# Nanobody mutations against a bacterial epimerase/dehydratase

The target is a bacterial protein of the NAD-dependent epimerase/dehydratase family, possibly a single domain of it.

Target sequence: MVFASSAQAVEGYPLDYQVRPDDAPRPKNLYGASKAFGEGIAAYFAHQEGLSALSVRLANFCALEAGRQISARAMSAFLSHRDAADLLDRCIRVTNVHHAVVHGISDNRYKRLSLEETSRLLGYHPQDDAFRLSGFV

Starting nanobody (VHH): QVKLEESGGGLVQAGRSLRLSCAASEHLSSFFLMGWFRQAPGKERESVAVISSFGGRTSYADSVKGRFTISRDNAKKTLYLQMNSLKPEDTAVYYCAALFYDDKPGLSWGQGTQVTVSS

The two are predicted to dock like this:
Amino acid sequence: MVFASSAQAVEGYPLDYQVRPDDAPRPKNLYGASKAFGEGIAAYFAHQEGLSALSVRLANFCALEAGRQISARAMSAFLSHRDAADLLDRCIRVTNVHHAVVHGISDNRYKRLSLEETSRLLGYHPQDDAFRLSGFV
Amino acid sequence: QVKLEESGGGLVQAGRSLRLSCAASEHLSSFFLMGWFRQAPGKERESVAVISSFGGRTSYADSVKGRFTISRDNAKKTLYLQMNSLKPEDTAVYYCAALFYDDKPGLSWGQGTQVTVSS
């Protein structure tokens, strides 16, 4: 099972803090709270019912409007279409994971969500960087 | 609207050093990022050095890595660029830029300061 969670489930952390997959949910709105609830449901089915379950916290996944949205939140949480497609393909194909929370984010120079754990688990190495696309780096 | 005012530019011999300053009208904690950009004659404006607020993480263009150092002084509301071992190709107008924390789009820019490096 692959559950589409959201960075909104952890939006309550400071913007300059890099959230890890095992950080407790801290939503700032009811949408984020509902995604945190869904992560809990995925964990229930994994641990109590034996279902393989991944919860994917998708960051700022938007249409291919070139990364012209220059804001701290938009860039630090950016997720490109090609990086999202690669991540989701890896989530579907993985066979040795019982339960995990993974982060759907591009390789932004200053990134909202950590990638180390997701990369180790899935071999996910995103190609895009919102700060480079916007001319910062 | 934040005001950013650069100073410390001028004419300097190759191999020498120069320090640029950028005075902000607001406390630096208001910014997620601050940075220095430069535009040489006939070229596009390019990123030189960027520093994140509170984390202190920095990023440098390859052409200046090891020679330039970005830093800030919160008490003085000032961003600095220490430029060592200057080269003629460093000649440009240098701009200070800042990005607010919140969802407000866009960079705030200073007016620029000219740096000219003679051989």

All structures and outcomes are computed, so every statement about binding is a prediction. Numbering runs sequentially along each chain and follows no antibody scheme.

In the starting design, CDR1 residues F32 and L33 lie against target Y110 and F131, while binder L33, F37, S47 and L107 gather around target F136. CDR2 meets target D16, R109 and Y110, and CDR3 reaches target L15, D16 and I70 to A72. This design is the first lead. All mutations are in the binder, and each pair is made on the current lead and compared with it.

## Design 1: F54N and F100Y

Problem: What follows from F54N in CDR2 together with F100Y in CDR3?

Solution: The design ranks higher and becomes the current lead. F54 rested against target D16, which the smaller N54 only grazes. Position 100 brushes target A72 with either ring. Removing a hydrophobic ring from beside a carboxylate may help, but these faint contacts explain little, and neither mutation can be credited alone.

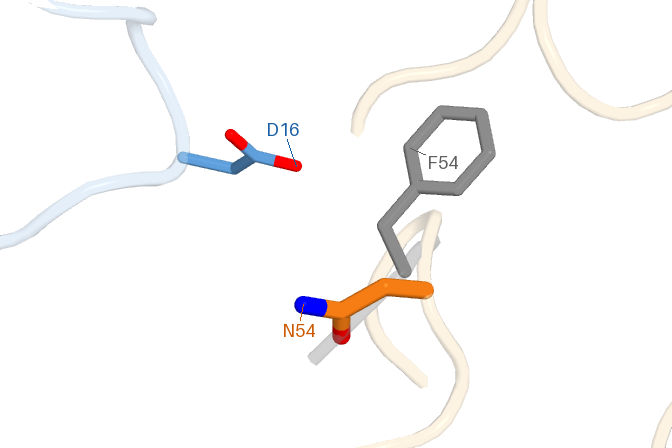
F54N beside target D16, with the old side chain in gray, the new one in orange and target residues in blue. Here and below, any dashes link polar atoms that lie close in one sampled model; only those that persist from model to model count as bonds in the text.

## Design 2: L33V and G106M

Problem: How does the lead respond to L33V in CDR1 and G106M in CDR3?

Solution: The pair is predicted to be severely damaging, and no reliable complex emerges. L33 nestled among target Y110, F131 and F136, which the shorter valine may struggle to reach. G106 made a backbone hydrogen bond with target I70, in a loop shape that may depend on glycine's flexibility.

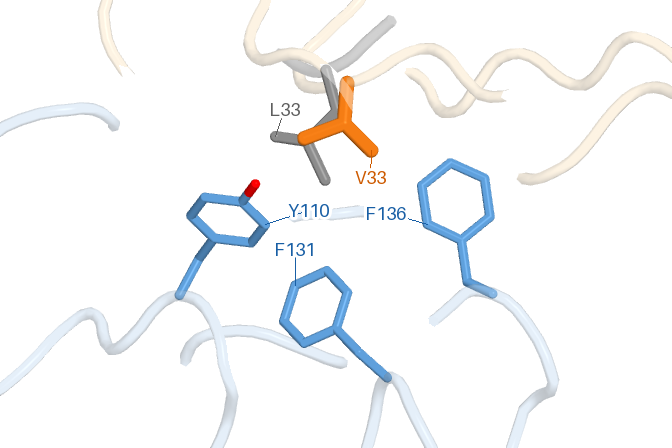
L33V with target Y110, F131 and F136.

## Design 3: Y100V and L107W

Problem: What happens when CDR3 receives both Y100V and L107W?

Solution: This design ranks far lower, with its placement on the target uncertain. Y100 only skimmed target A72, whereas L107 leaned on target F136. Tryptophan may be too bulky there, though losing the ring at 100 could also unsettle the loop.

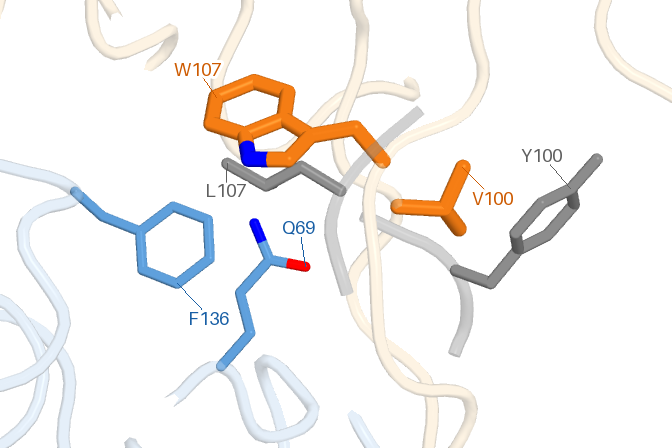
L107W and Y100V with target Q69 and F136.

## Design 4: R57K and Y101K

Problem: How do two lysines, R57K in CDR2 and Y101K in CDR3, fare?

Solution: They are predicted to be strongly advantageous, and this design becomes the current lead. Y101 touched target L15 and hydrogen-bonded to target D16. K101 gives up L15 but forms a salt bridge with D16. K57 keeps arginine's contact with target Y110, without the close approach to the positive target R109.

Binder S47 also moves its hydrogen bond from the backbone of target F136 to that of V137, where binder S59 joins it. Better charge matching is a plausible cause of the gain, though each lysine's share is unknown.

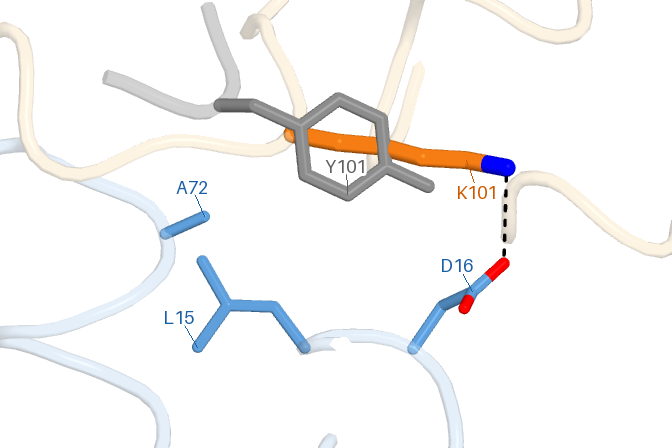
Y101K with target L15, D16 and A72.

## Design 5: V50W and K101R

Problem: What is the effect of V50W in CDR2 combined with K101R in CDR3?

Solution: The result ranks far lower, and the model finds no dependable binding arrangement. V50 sat against target Y110, where tryptophan would need much more room. Arginine could in principle preserve the salt bridge from K101 to target D16, so crowding at 50 is the likelier, but unproven, explanation.

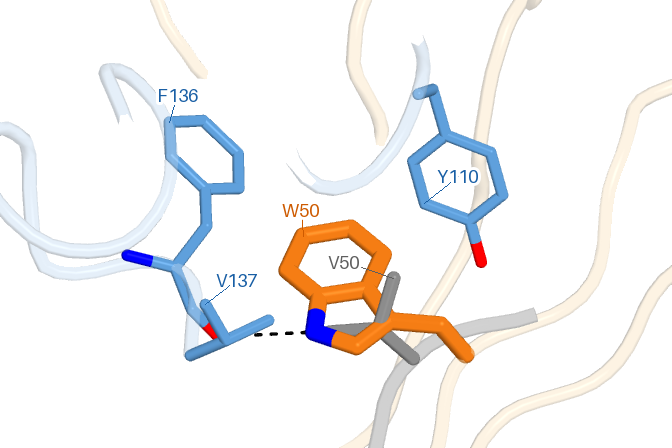
V50W with target Y110, F136 and V137.

## Design 6: I51Y and D102Y

Problem: Where do two tyrosines, I51Y in CDR2 and D102Y in CDR3, leave the design?

Solution: It ranks far below the lead and cannot be docked with confidence. I51 had no lasting target contact, and D102 only brushed target L15, S71, A72 and R73. Those contacts do not explain the drop, although large rings might distort either loop.

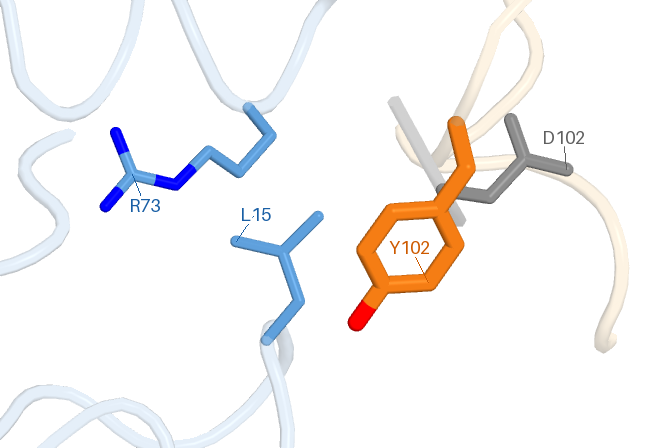
D102Y with target L15 and R73.

## Design 7: L33R and D103R

Problem: What comes of placing arginine in CDR1 and CDR3 through L33R and D103R?

Solution: The combination is predicted to be very damaging. The binder shifts, and R33 keeps target F136 but loses Y110 and F131. D103 lay against target R73, whereas R103 merely grazes target S71. Binder S47 loses its hold on target F136 and V137, and new CDR3 backbone bonds to target A72 and R73 do not compensate. Positive charge probably suits neither the aromatic patch nor the neighborhood of R73.

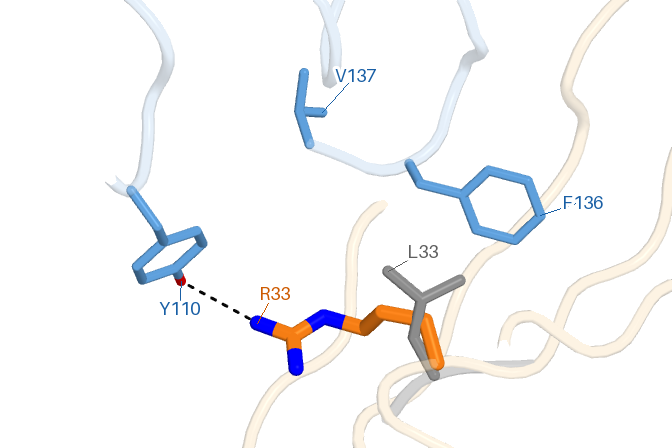
L33R with target Y110, F136 and V137, the old binder laid onto the new pose.

## Design 8: K101F and L107Y

Problem: How does CDR3 do with the aromatic mutations K101F and L107Y?

Solution: The design ranks much lower. F101 touches target L15 and D16 but cannot form lysine's salt bridge. Y107 retains leucine's contact with target F136 and adds a hydrogen bond to its backbone. Elsewhere, binder S53 loses its bond to target D16, and binder S47 loses its F136 contact and V137 bond. The new interactions seem a poor exchange for those around D16.

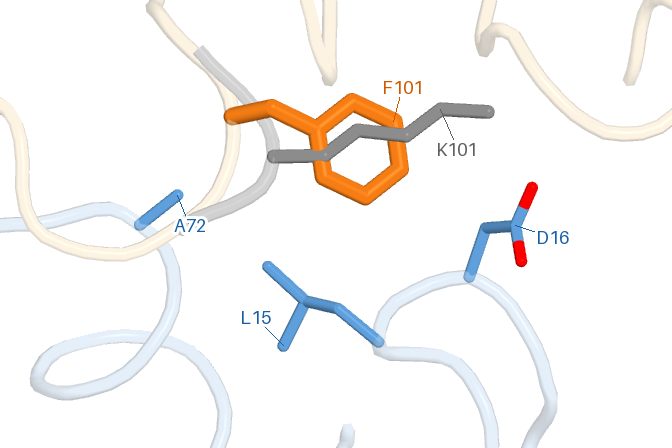
K101F with target L15, D16 and A72.

## Design 9: S52G and S59I

Problem: What happens when two CDR2 serines are replaced through S52G and S59I?

Solution: The pair is predicted to be tolerated, ranking about level with the lead, which is retained. G52 gives up most of serine's contact with target Y110. I59 trades hydrogen bonds to target R109 and the V137 backbone for packing against R109, Y110 and V137. Binder K57 gains a backbone bond to Y110. Gains and losses may roughly cancel.

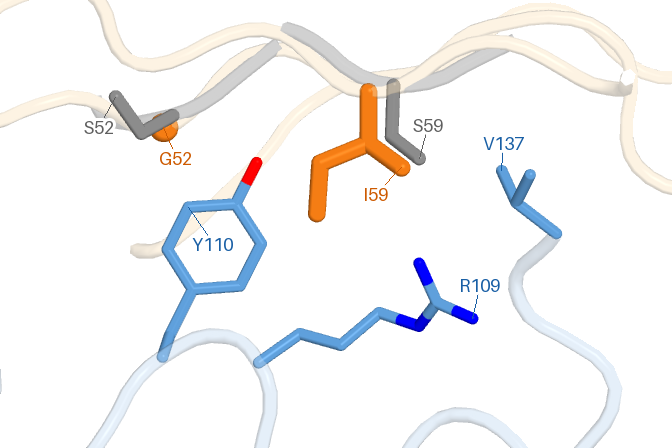
S59I and S52G with target R109, Y110 and V137.

## Design 10: L33F and L107P

Problem: How does the design rank with L33F in CDR1 and L107P in CDR3?

Solution: It ranks far lower. F33 keeps target F131 and F136 but loses Y110, while P107 still touches F136 as leucine did. Binder V50 also leaves Y110, and binder S47 loses its grip on target F136 and V137. A larger ring or proline's constrained backbone may disturb the fit, suggesting that hydrophobicity alone is not enough.

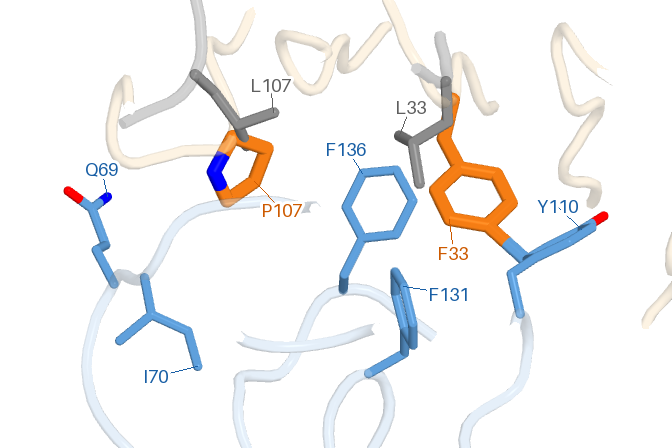
L33F and L107P with target Q69, I70, Y110, F131 and F136.

## Design 11: G55R and P105K

Problem: What do G55R in CDR2 and P105K in CDR3 do together?

Solution: They are predicted to be advantageous, and both carry forward in the new current lead. Position 55 has no persistent target contact before or after, and K105 loses proline's light touch on target Q69 to S71. Binder N54 settles against target D16, S47 returns its bond to the target F136 backbone, and S59 loses its bond to target V137. Binder K57 moves near the like charge of target R109. The contacts offer no clear reason for the gain, which may come indirectly from loop shape.

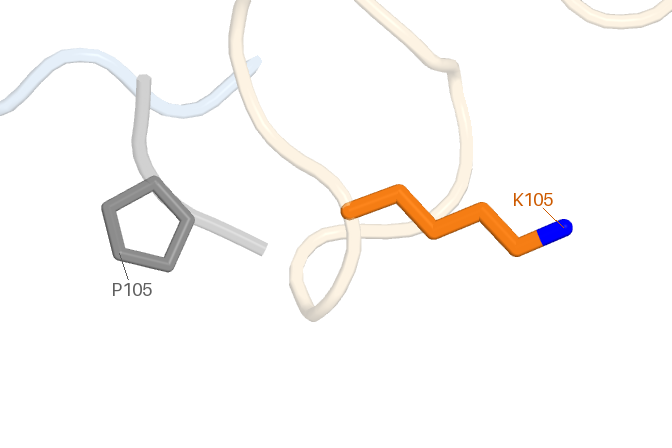
P105K, with the old binder laid onto the new pose and no target residue close enough to draw.

## Design 12: F32M and K57Y

Problem: What is the outcome of F32M in CDR1 paired with K57Y in CDR2?

Solution: A steep fall in rank, with no trustworthy complex. F32 was surrounded by target L15, D16, A72, S76, Y110 and F131, a site that flexible methionine may fill less well than a flat ring. K57 lay along target R109 and Y110 and made hydrogen bonds with both, so tyrosine could disrupt that region too.

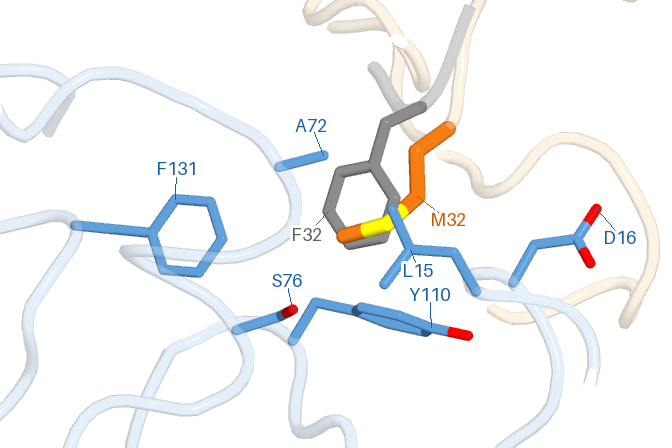
F32M with target L15, D16, A72, S76, Y110 and F131.

## Design 13: F32D and S59A

Problem: How does the lead fare with F32D in CDR1 and S59A in CDR2?

Solution: These mutations are predicted to be highly damaging and leave the binding mode unresolved. Aspartate would put negative charge into the largely hydrophobic site F32 occupied, close to target D16. Alanine cannot make the hydrogen bonds from S59 to target R109 and Y110. Since design 9 tolerates losing that hydroxyl, F32D is the stronger suspect.

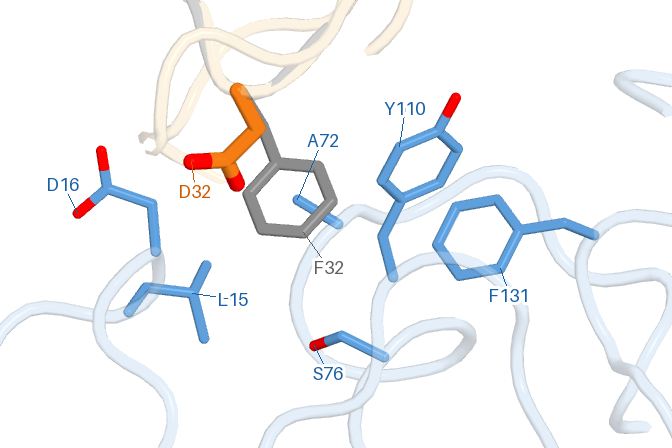
F32D with target L15, D16, A72, S76, Y110 and F131, the variant laid onto the earlier design's pose.

## Design 14: N54R and Y100F

Problem: What results from N54R in CDR2 alongside Y100F in CDR3?

Solution: The changes are predicted to be tolerated, with essentially no change in rank, and the lead stays. N54 hydrogen-bonded to the backbone of target D16, whereas R54 forms a salt bridge with D16 and reaches target Y17. F100 skims target A72 as tyrosine did. Binder S59 loses its bonds to target R109 and Y110, perhaps offsetting the added charge pair.

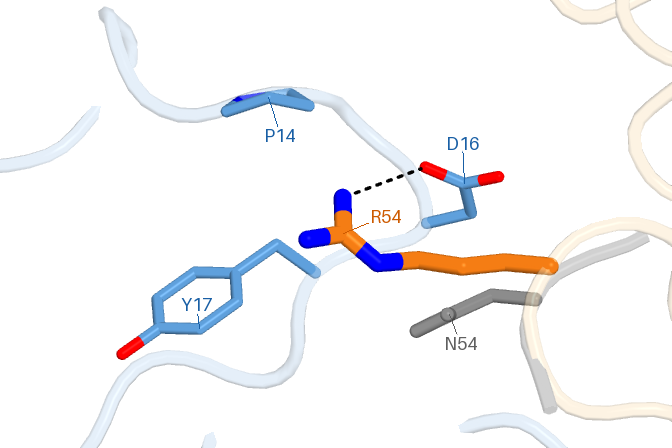
N54R with target P14, D16 and Y17.

## Design 15: F32L and L33S

Problem: What do the neighboring CDR1 mutations F32L and L33S bring?

Solution: The design ranks far lower, and no convincing docked structure appears. F32 and L33 both pressed against target Y110 and F131. Leucine is smaller than phenylalanine, and serine is small and polar, so together they probably leave this aromatic surface poorly covered.

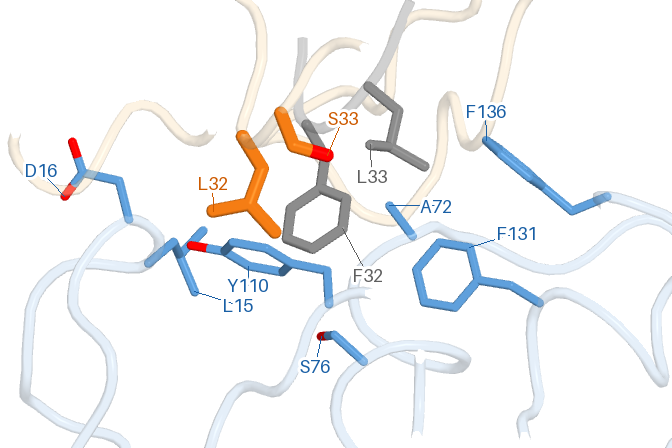
F32L and L33S with target L15, D16, A72, S76, Y110, F131 and F136.

## Design 16: S53D and Y100R

Problem: How do S53D in CDR2 and Y100R in CDR3 affect the ranking?

Solution: It drops sharply. S53 hydrogen-bonded to target D16, whereas D53 sets one negative charge beside another. R100, like tyrosine, hardly reaches target A72. Binder F32, V50 and N54 lose packing against target S76, Y110 and D16, respectively. Repulsion is a likely cause, though R100 may contribute.

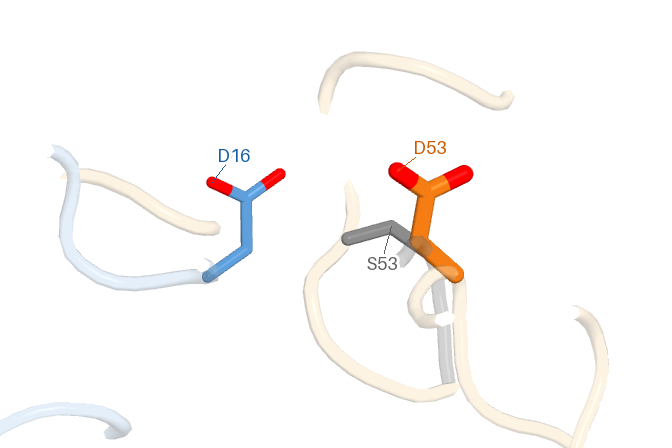
S53D with target D16.

## Design 17: L33T and S53D

Problem: What happens when L33T in CDR1 accompanies S53D in CDR2?

Solution: The pair is predicted to be severely damaging, with no well-defined complex. Threonine is shorter and more polar than L33, which rested on target Y110 and F131. D53 again replaces a hydrogen-bond donor to target D16 with a like charge. Either change could account for the loss.

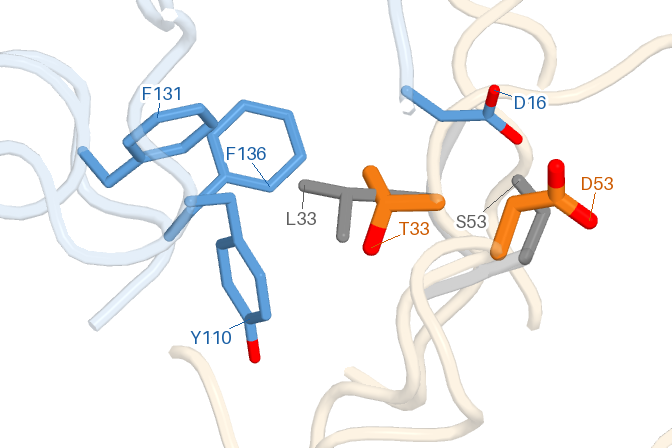
L33T and S53D with target D16, Y110, F131 and F136, the variant laid onto the earlier design's pose.

## The resulting nanobody

Design 11 is the best overall. It carries F54N, G55R, R57K, F100Y, Y101K and P105K, ranks far higher than the start and has a confidently predicted interface.

Final sequence: QVKLEESGGGLVQAGRSLRLSCAASEHLSSFFLMGWFRQAPGKERESVAVISSNRGKTSYADSVKGRFTISRDNAKKTLYLQMNSLKPEDTAVYYCAALYKDDKKGLSWGQGTQVTVSS

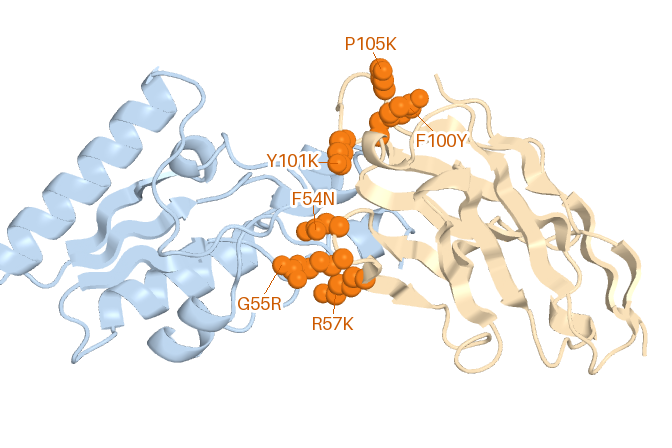
The whole final complex, with the target in pale blue, the binder in pale orange and side chains that differ from the start as orange spheres.

## What this target wants from a binder

The predictions favor a closely fitted hydrophobic center. Binder F32 fills the site between target L15, A72, S76, Y110 and F131, with L33 beside it and the compact V50 against Y110. Binder F37, S47 and L107 surround target F136. Every design that alters 32, 33, 50 or 107 ranks far lower, although mutations always come in pairs, so individual effects remain inferred.

Around target D16, the predictions favor positive charge and hydrogen-bond donors, supplied by binder K101, S53 and N54. Binder K57, T58 and S59 engage target R109 and Y110, and binder D103 bonds to target S71 and the R73 backbone. Positions 52, 54 and 59 allow some variation, and either phenylalanine or tyrosine serves at 100.

The modeled results argue against negative charge beside target D16, charged or small polar residues at binder 32 and 33, and extra bulk at binder 50 or 107.